# Fitting a nanobody to the helix and strand of FdhD

An arginine on one strand of the target meets three nanobody side chains at once, two through hydrogen bonds and one through packing. The target is FdhD, a formate dehydrogenase accessory sulfurtransferase from Pseudomonas. All structures here are predicted, and each verdict on binding comes from a computed assessment of the interface, not a measurement.

Target sequence: GLFDALAQALPPAEHLQGLRERIEQAQHMARSSGALHAALYFDEQGEVRLCQEDIGRHNALDKLIGALLQAGIDGSQGFTVVTSRCSLELIHKAVRARLGTLVSLSAPTALTVQWANKHRLNLIHVPHRSAPRIYSPV

Starting nanobody: QVQLQESGGGLVQPGGSLRLSCAASGSISRFFSMGWYRQPPGKQREWVATIYSDGSTRYADSVKGRFAISRDNAKNTVYLQMNDLKPEDTAVYYCNANSKGASSWGQGTQVTVSS

This is the structural model for those sequences.
């Protein structure tokens, strides 16, 4: 269909270990002092490769998608992290950009989980102090 | 756009040591991480080690205890010290540097571990 994501194997659990520390390290190189939303790309080997920031969460993801294209990186491999709440629009953008796996630092809503499953986008929540939770596939 | 150049590869006997260098054309303080990947003959490129901007490091299980990544910001260079080398460490080793919006690769340096 028009908005179908490609099916992808889930990232190995070891690629999600220490994720928040790696995100913080990547964002630390930002020179601005304001709180910004980030979108990051982690490759098939679990290493962070790109980090884009913006005041707007949708713009951060758009910037990441653009950076993937410019770098020639296949975004259907590895995984994409968003530091913001995961809105339906973020799910829609990820599916349209043919990203395979979206990881959120905030718990997704029931509606976003339904949408991710419908379009075969892997959706994972990484909480602060507990194991990652897989919301798609179910 | 930064240029990365690896050096220090070569032929070494099992149990031997090599130190790889990756010189950057500009300041490495701009990168949130730098690291090493390798591509063994006929296999896909695999991750070896990463050093982050705060100096912390991570290693693939296959090299833990034998390899050490380090950097010298004044020389804009990242190193990979490889000890107790084994035939399975034979590969082209690539330097990688990551910043906001860009991910750069070097040209690679051949390491061959053979008697």
């Amino acid at each position: 269909g028009l908005f179908d994501a490609l099916a992808q194997a889930l990232p190995p659990a070891e690629h999600l270990q220490g994720l928040r520390e790696r995100i913080e390290q990547a964002q630390h190189m930002a020179r601005s002092s304001g709180a910004l939303h980030a979108a990051l790309y982690f490759d098939e080997q679990g290493e962070v490769r790109l980090c884009q920031e913006d005041i707007g969460r949708h713009n951060a993801l758009d910037k990441l998608i653009g950076a993937l294209l410019q770098a020639g990186i296949d975004g259907s491999q590895g995984f994409t992290v968003v530091t913001s709440r995961c809105s339906l629009e973020l799910i829609h953008k990820a599916v349209r950009a043919r990203l395979g796996t979206l990881v959120s630092l905030s718990a997704p809503t029931a509606l976003t989980v339904q949408w991710a499953n419908k379009h075969r986008l892997n959706l994972i929540h990484v909480p602060h102090r507990s194991a990652p939770r897989i919301y798609s596939p179910v | 756009q930064v240029q990365l150049q690896e050096s220090g590869g070569g032929l070494v006997q099992p149990g031997g040591s090599l130190r790889l260098s990756c010189a950057a054309s500009g300041s490495i303080s701009r990168f949130f991480s730098m690291g090493w990947y390798r591509q063994p003959p006929g296999k896909q490129r695999e991750w070896v080690a990463t050093i982050y901007s705060d100096g912390s490091t991570r290693y693939a299980d296959s090299v833990k205890g034998r390899f050490a990544i380090s950097r010298d910001n004044a020389k804009n260079t990242v190193y990979l010290q490889m000890n107790d080398l084994k035939p399975e460490d034979t590969a082209v080793y690539y330097c990688n540097a990551n910043s906001k919006g860009a991910s750069s690769w070097g040209q690679g340096t051949q390491v061959t571990v053979s008697s």

Numbering runs sequentially along each chain, with no antibody scheme, and mutations always belong to the binder. That arginine is the target's R49, met by the binder's N98, S103 and W105. Beside it lie an acidic loop carrying D43 and E47 and a helix spanning E21 to A30.

## 1. D54->V

The binder's D54, in CDR2, packs and hydrogen-bonds with target Q25. The variant is predicted to bind better and becomes the best design so far. Valine keeps the packing without the bond, and a few contacts elsewhere disappear. Perhaps removing a charge from against the helix outweighs those losses.

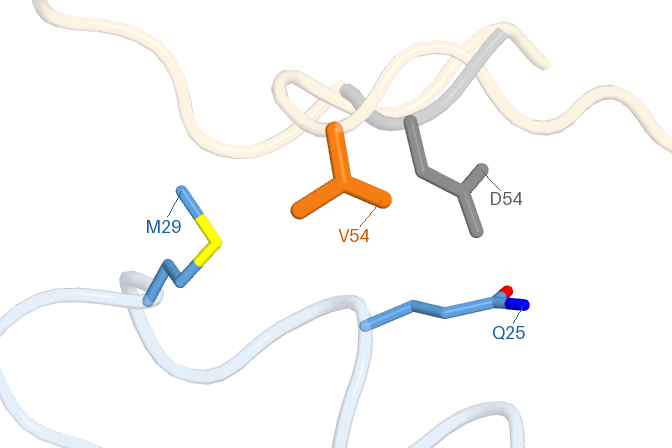
D54->V beside target Q25 and M29, with the old side chain gray, the new one orange and target residues blue. Each close-up shows one of several predicted models, with close polar atoms joined by dashes; some don't hold up in repeat predictions, and the text doesn't count them.

## 2. S53->G/S56->L

In CDR2, S53 grazes target Q25 and S56 hydrogen-bonds to it. Predicted binding is worse, so the pair is dropped. G53 skims target M29, while L56 packs against E21 and Q25. Losing the bond may matter, but the two effects cannot be separated.

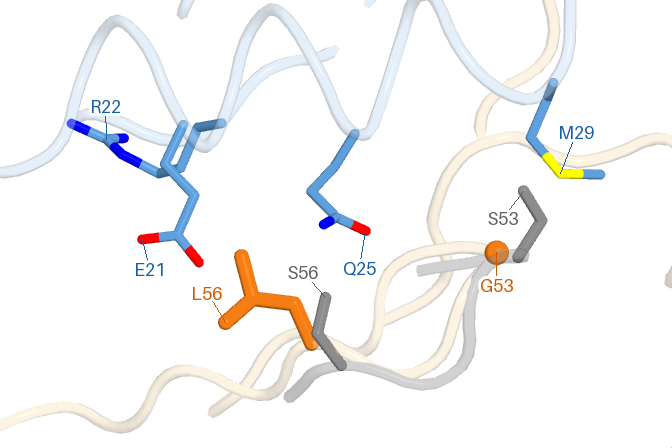
S53->G/S56->L near target E21, R22, Q25 and M29.

## 3. F32->I

F32, in CDR1, rests on a largely nonpolar patch between the target's helix and strand: A26, V48, L50 and C51. This variant is predicted to bind worse and is set aside. Isoleucine reaches only A26 and L50, suggesting that it fills the patch less well in this setting.

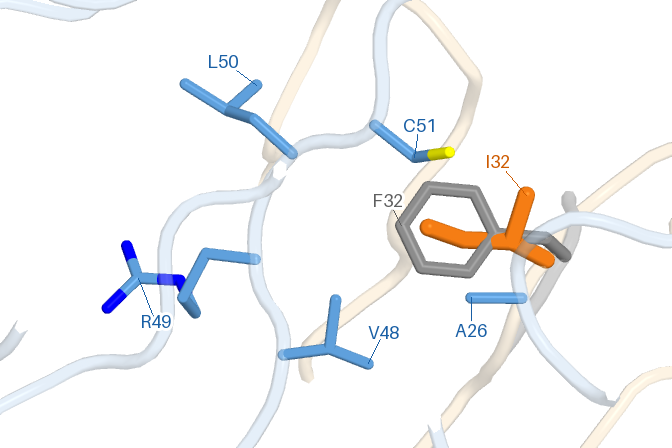
F32->I among target A26, V48, L50 and C51.

## 4. F32->Y/V54->Y/R58->T

F32 covers that patch, and V54 leans on target Q25. R58, in CDR2, forms a salt bridge with target E47 while lying against the like-charged R22. The prediction is far worse, and no reliable pose emerges. Added bulk or the missing salt bridge could be responsible; nothing is kept.

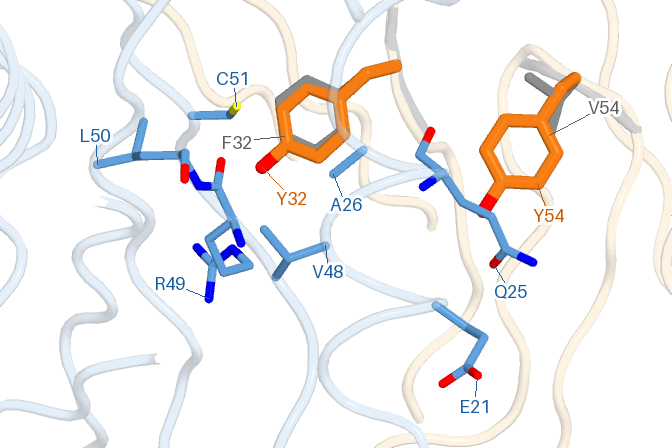
F32->Y and V54->Y overlaid on the earlier pose, near target Q25, A26, V48 and L50.

## 5. T50->N/N98->R

T50, in CDR2, hydrogen-bonds to target E47, and N98, in CDR3, packs against target R49. The pair is predicted to bind far worse and is discarded. Its placement is uncertain, though putting an arginine beside R49 plausibly causes repulsion.

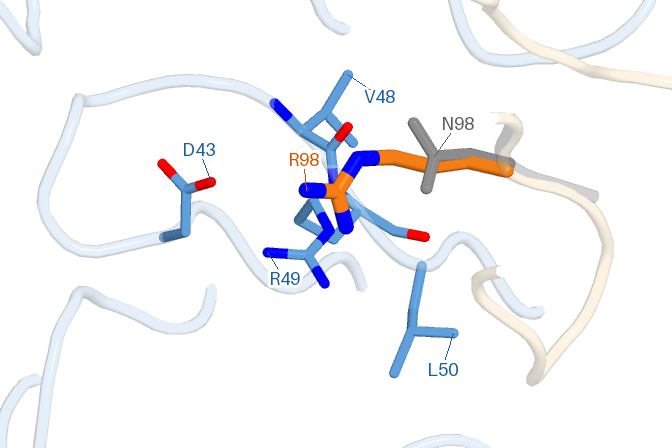
N98->R overlaid on the earlier pose, near target D43, V48 and R49.

## 6. Y52->N/R58->W

CDR2's Y52 lies against target Q25 and V48, while R58 pairs with E47. Modelled binding is far worse, leaving variant 1 in front. There is no dependable pose to inspect, but giving up both an aromatic surface and a salt bridge may explain the decline.

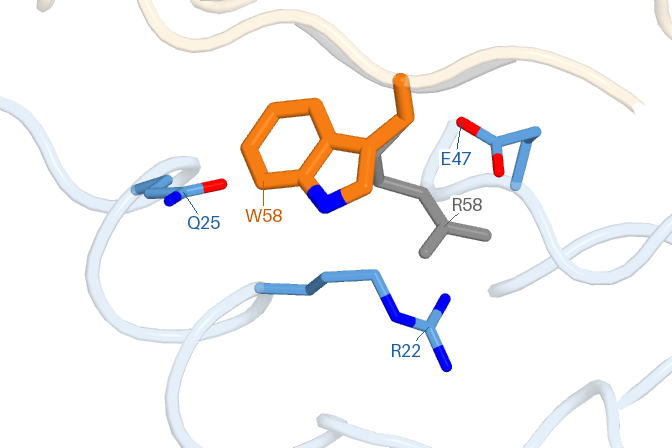
R58->W overlaid on the earlier pose, near target R22, Q25 and E47.

## 7. F32->I/S53->G

Two earlier mutations meet: F32 sits on the nonpolar patch, and S53 brushes target Q25. Together they are predicted to bind better, giving a new best design so far.

I32 now contacts target A26, A30, V48 and C51. The binder also gains hydrogen bonds from R30 to the M29 backbone and from N98 to R49, though Y52 and S56 loosen their hold on Q25. Since isoleucine alone did worse, glycine may give the loops room to settle and seat it.

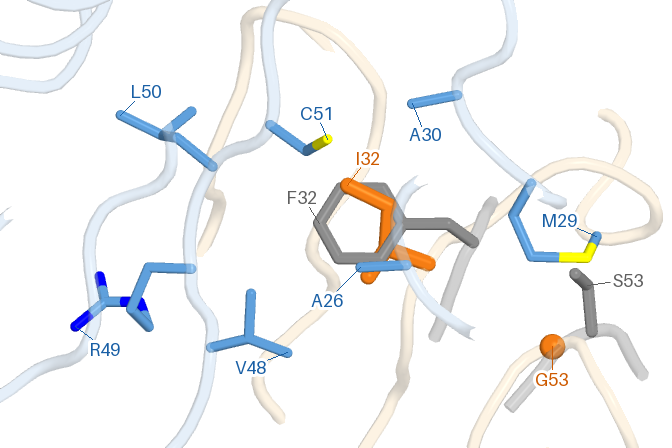
F32->I/S53->G near target A26, M29, A30, V48 and C51.

## 8. R30->H/V54->Q/S56->L

CDR1's R30 bonds to the backbone of target M29, V54 packs against Q25 and M29, and S56 hardly reaches Q25. Predicted binding improves, and all three mutations carry forward.

H30 only skims M29, but Q54 packs and hydrogen-bonds with target H28, and L56 covers E21 and Q25. The binder's Y52 trades its bond to E47 for packing on R22, Q25 and V48. Broader coverage of the helix is a likely reason, though no single mutation can take the credit.

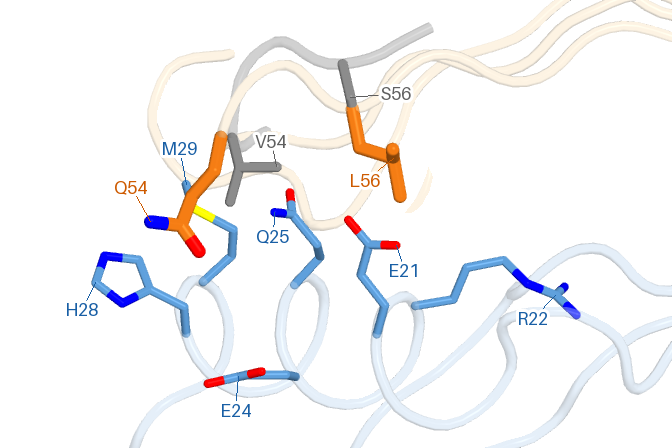
V54->Q and S56->L along target E21, Q25, H28 and M29.

## 9. I32->L/G55->L

I32 occupies the nonpolar patch, while CDR2's G55 just brushes target Q25. This variant is predicted to bind far worse and is dropped. No trustworthy pose results. Leucine's different branching might fit the patch poorly, or the loop may need glycine's flexibility at 55.

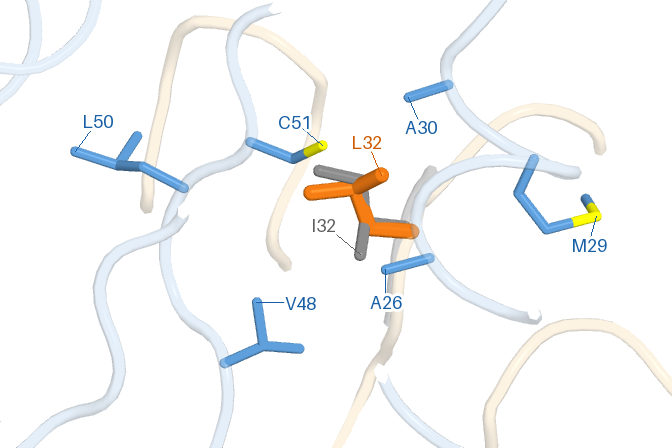
I32->L among target A26, A30, V48 and C51.

## 10. S29->Q/F31->Y/Q54->H

CDR1's S29 and F31 both graze target M29, and Q54 bonds to H28. The computed result is worse binding, so variant 8 stays. The new CDR1 residues remain peripheral, and H54 keeps the H28 bond while adding M29 packing. The binder's K100 loses its bond to target S32, but the contacts offer no clear explanation.

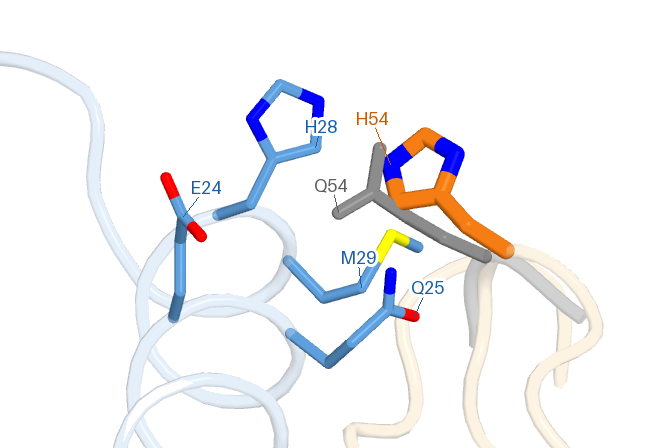
Q54->H beside target Q25, H28 and M29.

## 11. F31->I/I32->Y

F31 lies at the edge of target M29, and I32 packs between helix and strand. The pair is predicted to bind far worse and is not retained.

I31 makes no consistent contact. Y32 hydrogen-bonds to the backbone of target R49, L50 and C51, yet CDR3 loses the bonds from N98 to R49 and K100 to S32, plus its packing on A30. Tyrosine may be gaining its bonds at that loop's expense.

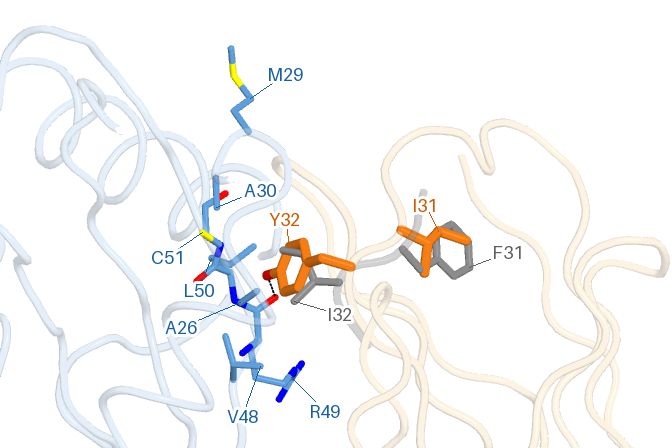
F31->I/I32->Y near target A26, M29, R49, L50 and C51.

## 12. I32->V/K100->T/G101->S

I32 spans the patch. In CDR3, K100 packs on target A30 and bonds to its backbone, to S32 and, through its own backbone, to Q52. G101 skims target L50, Q52, A67 and Q70. Predicted binding weakens, and the mutations are left behind.

V32 touches only A26. T100 gains a backbone bond with C51 but loses those to A30 and S32, and S101 stays marginal. The shorter side chains at 32 and 100 probably lack reach.

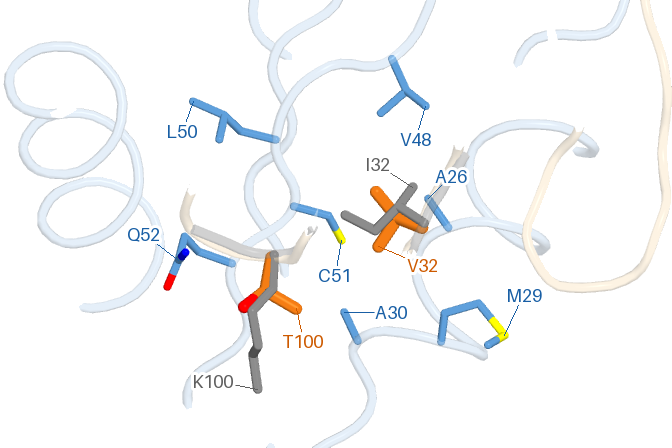
I32->V and K100->T near target A26, A30, C51 and Q52.

## 13. S103->A

CDR3's S103 hydrogen-bonds to target R49. Alanine is predicted to bind worse, so serine stays. A103 merely brushes target A71 and I73. With only a hydroxyl removed, the lost bond to R49 is the likely cause.

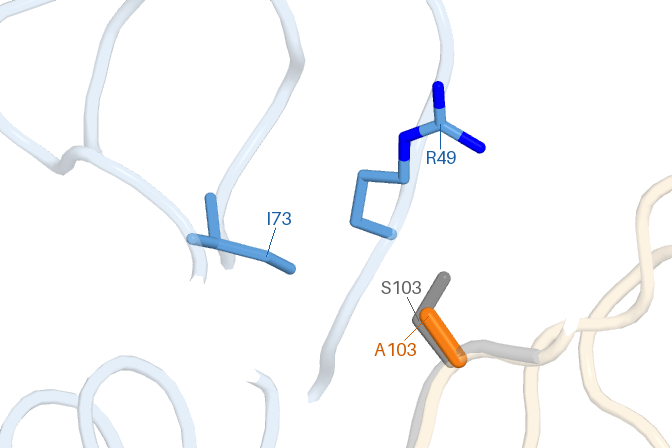
S103->A beside target R49 and I73.

## 14. I32->F/T50->K/L56->A

I32 fills the patch, T50 bonds to target E47, and L56 covers E21 and Q25. Binding is predicted to be far worse, and the variant is rejected. The model cannot place it with confidence. Lysine could complement E47 in charge, but may be too long here, and alanine offers little to pack against the helix.

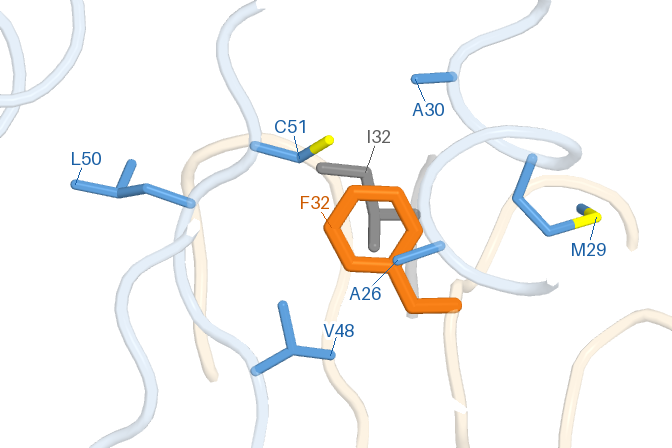
I32->F among target A26, A30, V48 and C51.

## 15. Q54->S/R58->Y

Q54 holds target H28, and R58 bridges to E47. This pair is predicted to bind far worse and is not adopted. The nanobody takes a different pose, with S54 against target R96 and Y58 against D62, I65 and L69. Removing two polar anchors may have destabilized the original arrangement.

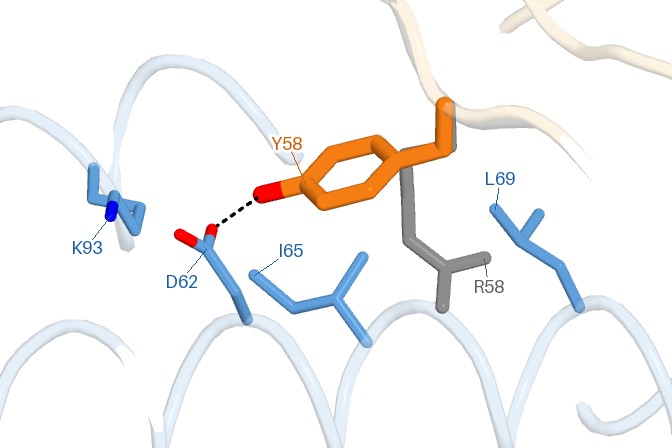
R58->Y near target D62, I65, L69 and K93, with the previous binder overlaid on the new pose.

## What this target wants

The best design overall is variant 8, carrying R30->H/F32->I/S53->G/D54->Q/S56->L. It is predicted to bind far better than the start, with a confidently modelled interface.

Final nanobody: QVQLQESGGGLVQPGGSLRLSCAASGSISHFISMGWYRQPPGKQREWVATIYGQGLTRYADSVKGRFAISRDNAKNTVYLQMNDLKPEDTAVYYCNANSKGASSWGQGTQVTVSS

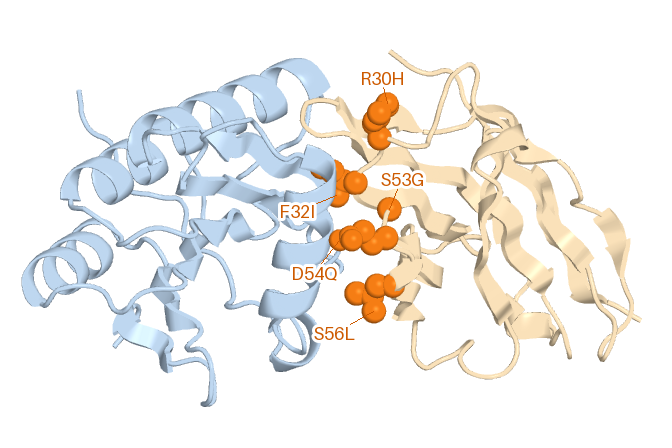
The final complex, with the target pale blue, the binder pale orange and side chains that differ from the start as orange spheres.

The predictions favor isoleucine at binder position 32 for the nonpolar patch, provided it comes with G53. Along the target's helix, they favor a neutral residue at 54, with glutamine reaching H28, and packing from Y52 and L56.

Polar contacts carry much of the rest. Target R49 takes hydrogen bonds from the small, neutral N98 and S103, while the long K100 reaches A30 and S32. Target E47 pairs with T50 and R58. Framework residues Y37, W47 and W105 also contact the target but were never varied.

The predictions argue against removing the S103 hydroxyl, placing tyrosine, leucine or valine at 32, or replacing T50 or R58. Apart from S103, those warnings rest on combined mutations, although every variant that changed T50 or R58 is predicted to bind far worse.